Designing a minibinder for a TlpA family disulfide reductase

The target is a bacterial protein disulfide reductase of the TlpA family. Its binding site spans several loops and neighboring helices.

Target sequence: MNRQKWVSLLGAVLIAAVSSSFAGSGSATGSGAESKEKQAPSLPDYSYKGLDGEMHSLTEWNGKVVLLNFWASWCAPCLNEIKEFVRYQEQYGKQGLQIIGLGLDEARKLKNVARTLGINYPVLVAEPNSNRKLLAKWGNSSGLIPYTVFFDKSGKLSGAHKGVIDDQTFEQKILPLLEDPE

Starting 69-residue minibinder: DFDDFLDEFTIKFYLEFSEKYGEEIGLNKILYLVPENGEPFPFSFPEKVKEKAMKEFEEKLKEKLKEKQ

Predicted complex (target, then binder):
Amino acid sequence: MNRQKWVSLLGAVLIAAVSSSFAGSGSATGSGAESKEKQAPSLPDYSYKGLDGEMHSLTEWNGKVVLLNFWASWCAPCLNEIKEFVRYQEQYGKQGLQIIGLGLDEARKLKNVARTLGINYPVLVAEPNSNRKLLAKWGNSSGLIPYTVFFDKSGKLSGAHKGVIDDQTFEQKILPLLEDPE
Amino acid sequence: DFDDFLDEFTIKFYLEFSEKYGEEIGLNKILYLVPENGEPFPFSFPEKVKEKAMKEFEEKLKEKLKEKQ
Repeated sequence: MNRQKWVSLLGAVLIAAVSSSFAGSGSATGSGAESKEKQAPSLPDYSYKGLDGEMHSLTEWNGKVVLLNFWASWCAPCLNEIKEFVRYQEQYGKQGLQIIGLGLDEARKLKNVARTLGINYPVLVAEPNSNRKLLAKWGNSSGLIPYTVFFDKSGKLSGAHKGVIDDQTFEQKILPLLEDPE
Repeated sequence: DFDDFLDEFTIKFYLEFSEKYGEEIGLNKILYLVPENGEPFPFSFPEKVKEKAMKEFEEKLKEKLKEKQ
């Protein structure tokens, strides 16, 4: 094994944290207060390649409460959040919860995280060179992750959250969407 | 392959280290800026614990690699 190559890789992995990090819980606006009675009851028809190599439209998950989670393999709080997402998907999947990861990273690295953490929900891959524009398209002009947008069972955008979704946030923002009488 | 092994080992290390020290360092309150050109940021820890993390990572990796010999 090449120790110098290994040490250089470790140094790069562990250097860039504290001075560029923002400390704080982010709560994005956009809880879907605007009524749009004319919209079809459907998720937006955006497509991304999955880890299976196939293109998937978000409309494949119509009828579910969708959490679209923007993350990367190098993002430690994202990895901690995924542990909770695996638990939420297991517990609430039959009630209509569908978490979908949209990874801002190479498919190989996302596959490695999915295998290691036992991700039990779809993982889609963002195209390189567009991650900031993609985040802005989804209401995140600051470019900060983890970031999650959520849709109700009719496919209407109900809100977004910057930062880790902890149990309290999930109970306050997501659980009521699952209890809708649809 | 070795890159897949290193990724898995690194992911497991960060989760274990975060479980042990994450609340103390506020890890779940940290937001990361996504680079404009897709360049990945490495995993990050506060400066004060960075040296400790590097030492623990190196020790555990060395032990794991001896196990494969």

At the outset, the binder's first helix sets acidic residues against target R108, K109 and R115, and hydrophobic ones against target L79, T116 and L117. A long binder loop covers target W74 and pairs with the backbone of target G143 and I145. All structures and binding effects here are computed, and none was measured in an experiment. Mutations are always in the binder, and each variant is compared with the current lead, initially the starting design.

What happens with L to V at position 15 and Y to F at position 32? The pair is predicted to be neutral and is not kept. The shorter V15 still reaches target K83 but loses L79 and L117. F32 gives up target C75 while retaining W74, P77 and the backbone hydrogen bond to I145, which needs no side-chain hydroxyl.

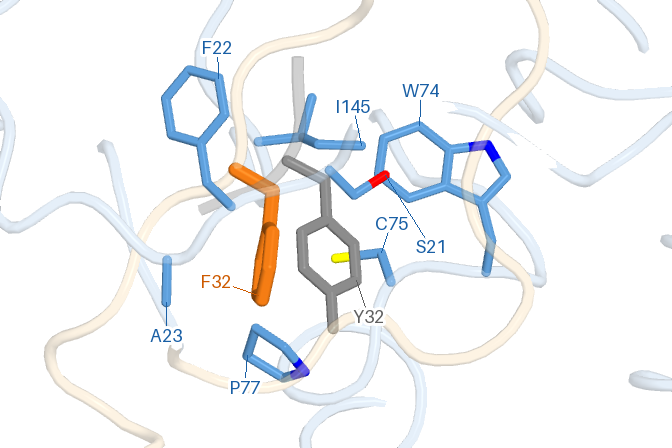
Y to F at position 32 near target W74, C75, P77 and I145, with the old side chain gray, the new one orange and target residues blue. Only one of the repeated predictions is pictured each time, with dashes for its possible hydrogen bonds; the text follows the consensus of the predictions, so the two can differ.

How about D to E at position 4 with L to M at position 61? Predicted affinity falls, so the lead stands. Binder D4 engaged target R108 and N112, whereas the longer E4 pairs with R115, and binder D7 loses its salt bridge to target K109. M61 also lacks leucine's contact with target W6, so either mutation could be responsible.

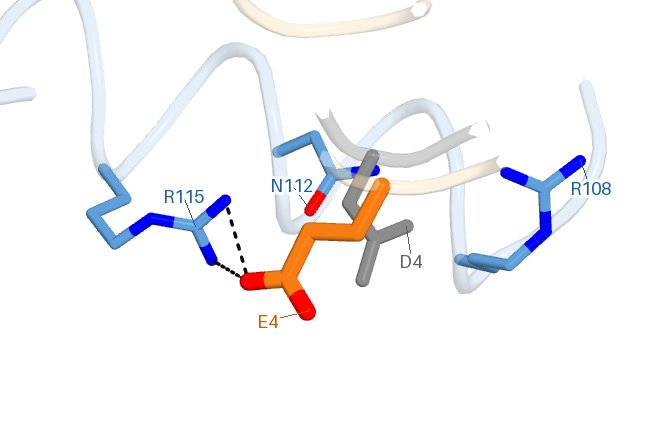
D to E at position 4, with target R108, N112 and R115.

Do Y to F at position 14 and M to Q at position 54 make a difference? Predicted affinity holds about level, and neither is kept. F14, in the first helix, gains packing against target A76 and L79, while Q54, in the second, loses a marginal contact. Binder Y32 and F57 leave target C75 and W6, respectively, perhaps offsetting the gain.

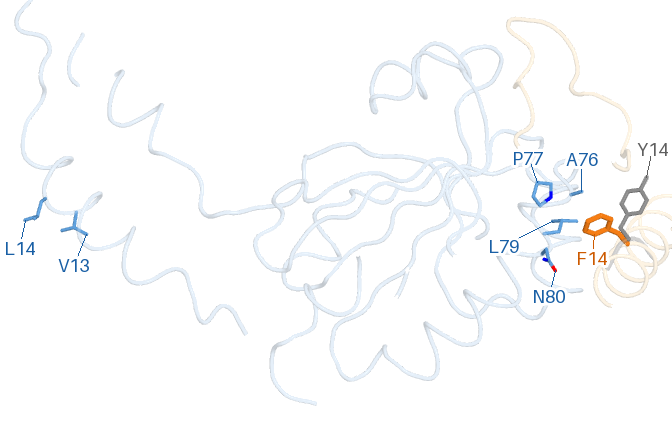
Y to F at position 14, with target A76, P77, L79 and N80.

What follows from I to L at position 30 and L to E at position 33, both in the loop? They are predicted to improve binding, and this variant becomes the current lead. Position 30 only grazes the target with either side chain. Binder L33 lay against target R132, G143 and L144; in a shifted pose, E33 stays against R132 and adds a salt bridge to it. Matching arginine's positive charge is a plausible explanation, though the mutations were not tried separately.

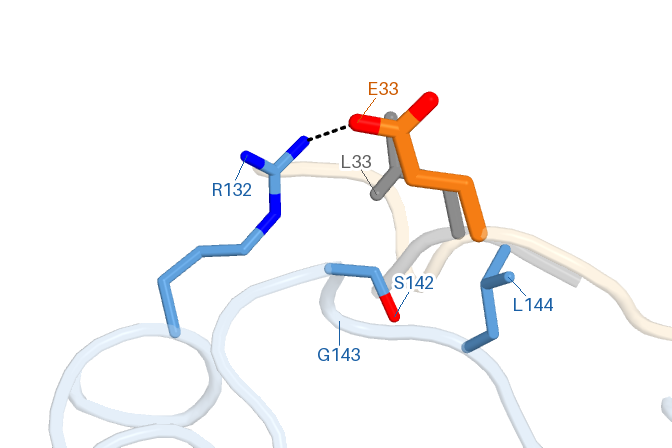
L to E at position 33, with target R132, G143 and L144.

What if S to Y at position 18 is paired with K to T at position 62? This is expected to reduce affinity and is set aside. Y18 rests on target A76, which serine only brushed, and position 62 has no lasting contact either way. The pose moves and binder V34 loses target L104, suggesting that the larger ring disturbs packing elsewhere.

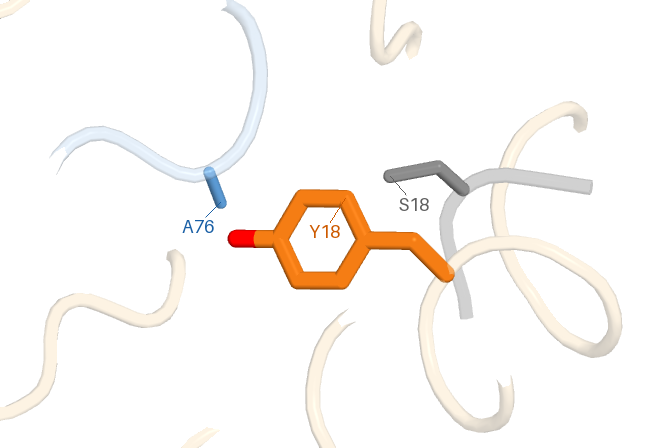
S to Y at position 18, beside target A76.

How do S to I at position 18 and E to W at position 36 fare? Predicted affinity falls sharply, and the lead is unchanged. I18 meets target A76 and N80, while W36 lies against target R132 without glutamate's complementary charge. Again the pose moves and binder V34 leaves target L104, so bulk at position 18 may be a shared problem.

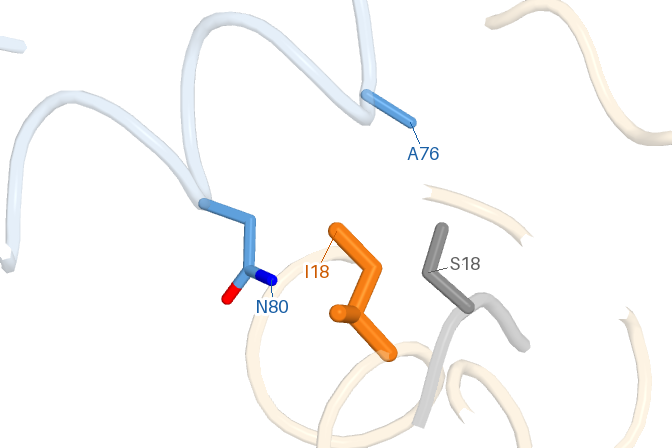
S to I at position 18, with target A76 and N80.

What does D to E at position 4 do alongside E to Q at position 33? The combination is predicted to impair binding and is dropped. Q33 hydrogen-bonds to the backbone of target S142 but cannot form the salt bridge to R132. E4 again switches from target R108 to R115 as binder D7 loses target K109. Both changes in charge pairing may contribute.

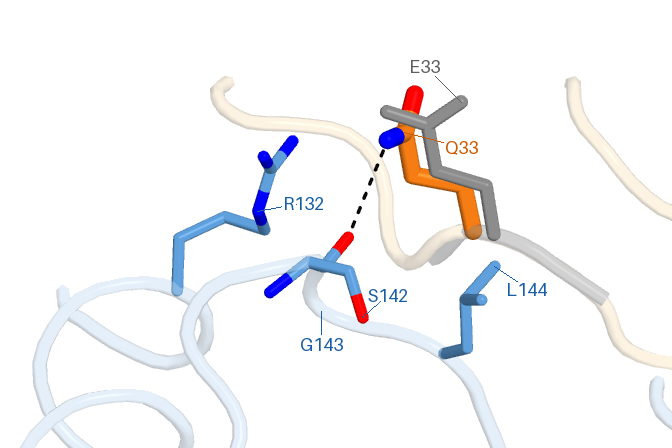
E to Q at position 33, with target R132 and S142.

What comes of I to V at position 11 and F to Y at position 41? Predicted affinity rises, and both are carried forward. In the first helix, V11 trades target N112 for the hydrophobic L79 and L117. In the loop, where F41 had no stable contact in the lead, Y41 packs against target W74 and hydrogen-bonds to D105. A ring bearing a hydroxyl seems suited to that mixed surface, but either mutation could supply the gain.

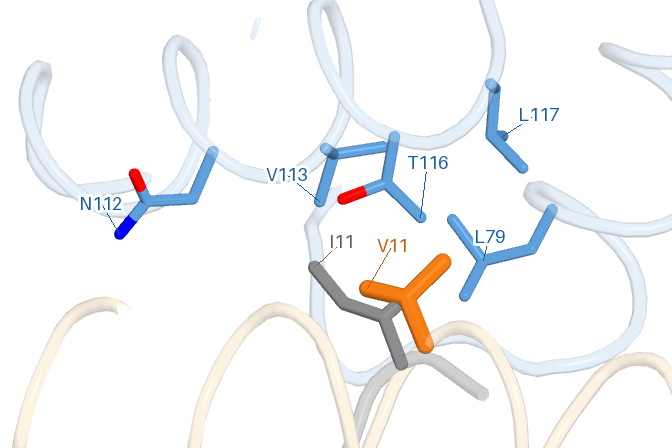
I to V at position 11, with target L79, N112, V113, T116 and L117.

And N to D at position 37 with S to P at position 44? These loop mutations are expected to enhance affinity and enter the current lead. D37 keeps asparagine's contact with target N129, adding a hydrogen bond to its backbone and packing against target P128. P44 exchanges serine's hydrogen bond to the target W74 backbone for contact with W6. Proline may also stiffen the loop, though its own contribution is unknown.

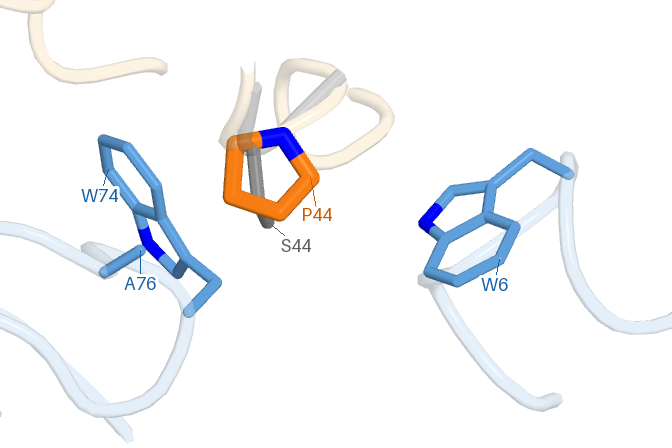
S to P at position 44, with the old binder laid onto the new pose near target W6, W74 and A76.

Where do P to I at position 44 and M to W at position 54 take the design? They are predicted to be strongly deleterious and are discarded. I44 contacts target W74 and A76 instead of W6, and W54 newly reaches target L10 and L14. However, the binder shifts, parting its Y14 from target W74 and its L15 from target L79. The new packing apparently comes at the expense of the old.

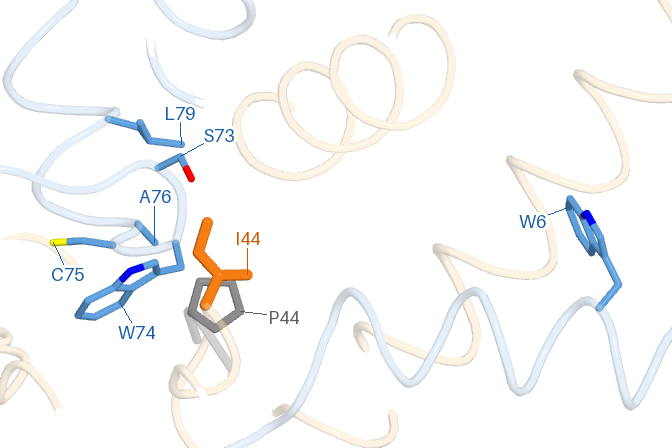
P to I at position 44, with target W6, W74 and A76.

What about Y to V at position 14 and V to Y at position 34? Predicted binding is about the same, so the lead stays. V14 keeps target L79 but trades W6 and W74 for A76. Y34 adds hydrogen bonds to target N131 and the L104 backbone, while binder Y41 loses its bond to target D105. Gains and losses may cancel.

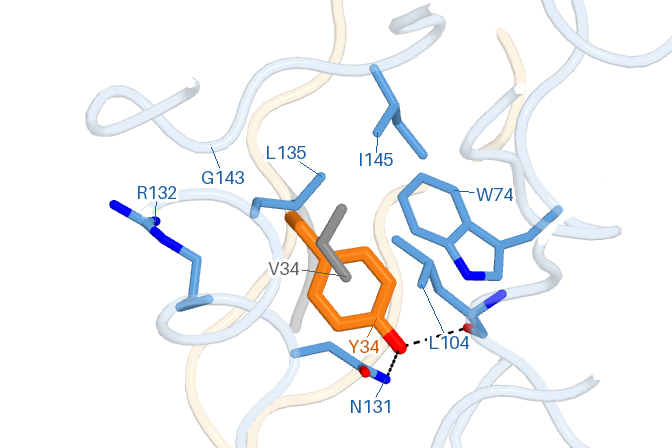
V to Y at position 34, with target W74, L104, N131 and L135.

How does the design respond to E to N at position 36 and P to W at position 40? Little change in affinity is expected, and neither is retained. Position 36 leaves target R132 for a backbone hydrogen bond to R3. W40, unlike proline, settles against target R3, Q4 and K5. Reaching the target's N-terminal end brings no evident net benefit.

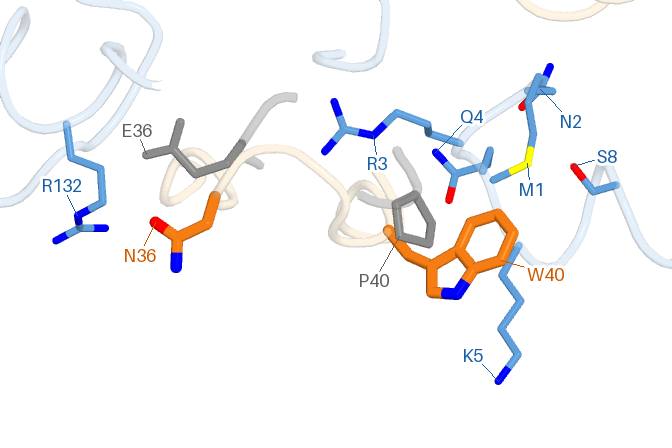
P to W at position 40 and E to N at position 36, with target R3, Q4, K5 and R132.

What results from L to M at position 15 and E to L at position 36? The variant is predicted to be neutral, leaving the lead in place. M15 covers the same target L79, K83 and L117 as leucine. L36 stays against target R132 without the hydrogen bond to its backbone, suggesting that glutamate is dispensable here.

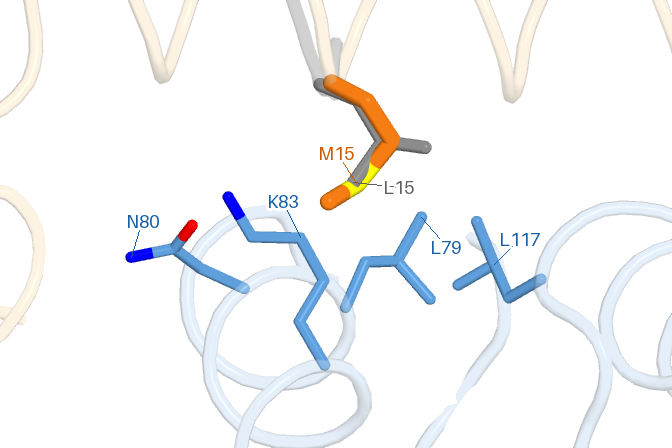
L to M at position 15, with target L79, K83 and L117.

What is the effect of L to D at position 15 with P to S at position 42? Predicted affinity falls, and the pair is left behind. D15 gains a salt bridge to target K83 but loses L79, and S42 retains little of proline's contact with target W74. A charge beside hydrophobic target L117 may be costly, as may the looser loop packing.

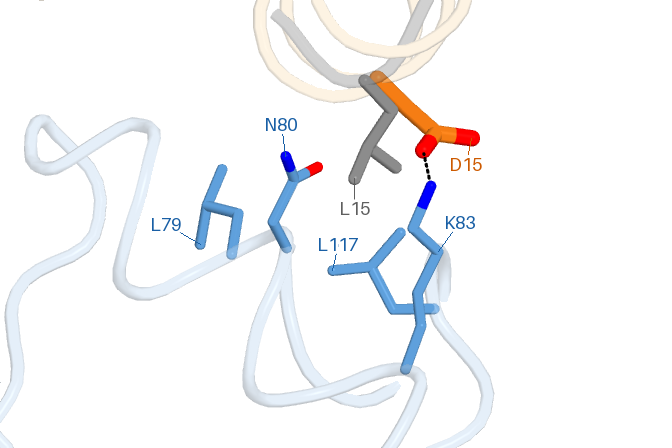
L to D at position 15, with target L79, K83 and L117.

How do F to A at position 43 and P to Y at position 44 compare with the lead? They are predicted to impair binding greatly and are not adopted. Neither side chain at position 43 holds a target contact, while position 44 moves from target W6 to W74. The pose shifts and binder Y41 loses target D105 and K109. Removing either the proline or the phenyl ring might alter the loop's shape.

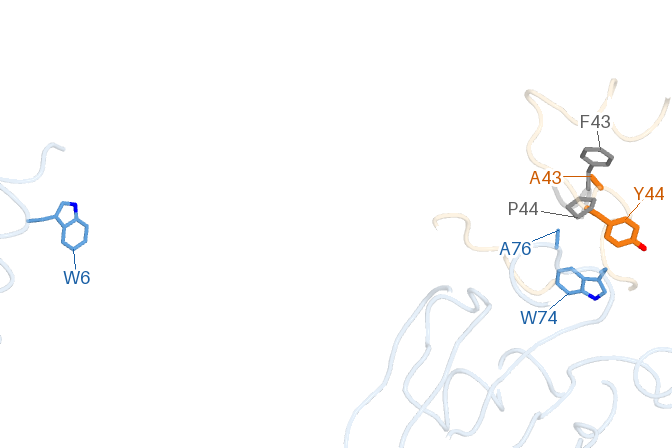
P to Y at position 44 and F to A at position 43, with target W6, W74 and A76.

The best design overall carries the new residues V11, L30, E33, D37, Y41 and P44. Its predicted binding is far better than the start's, and its interface is modelled with confidence.

Final sequence: DFDDFLDEFTVKFYLEFSEKYGEEIGLNKLLYEVPEDGEPYPFPFPEKVKEKAMKEFEEKLKEKLKEKQ

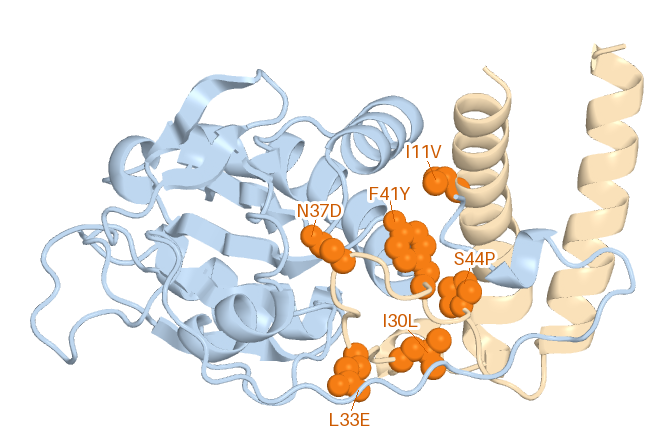
The final complex, with the target pale blue, the binder pale orange and side chains that differ from the start as orange spheres.

Against this target, the predictions favor a first helix with acidic D4, D7 and E8 facing target R108, K109 and R115, and hydrophobic side chains at positions 11 and 15 near target L79, T116 and L117. In the binder loop, they favor an aromatic residue at 32 and valine or tyrosine at 34, with their backbones bonded to target I145 and G143. They also favor glutamate at 33 for target R132, aspartate at 37 by target N129, tyrosine at 41 for target W74 and D105, and proline at 44, although each arrived with a partner mutation.

With the same caution about paired changes, the predictions argue against lengthening binder D4, enlarging S18, placing aspartate at 15, neutralizing E33 or replacing P44 with a bulky residue. Extra contacts appear worth little when they displace the packing around target W74 and L104.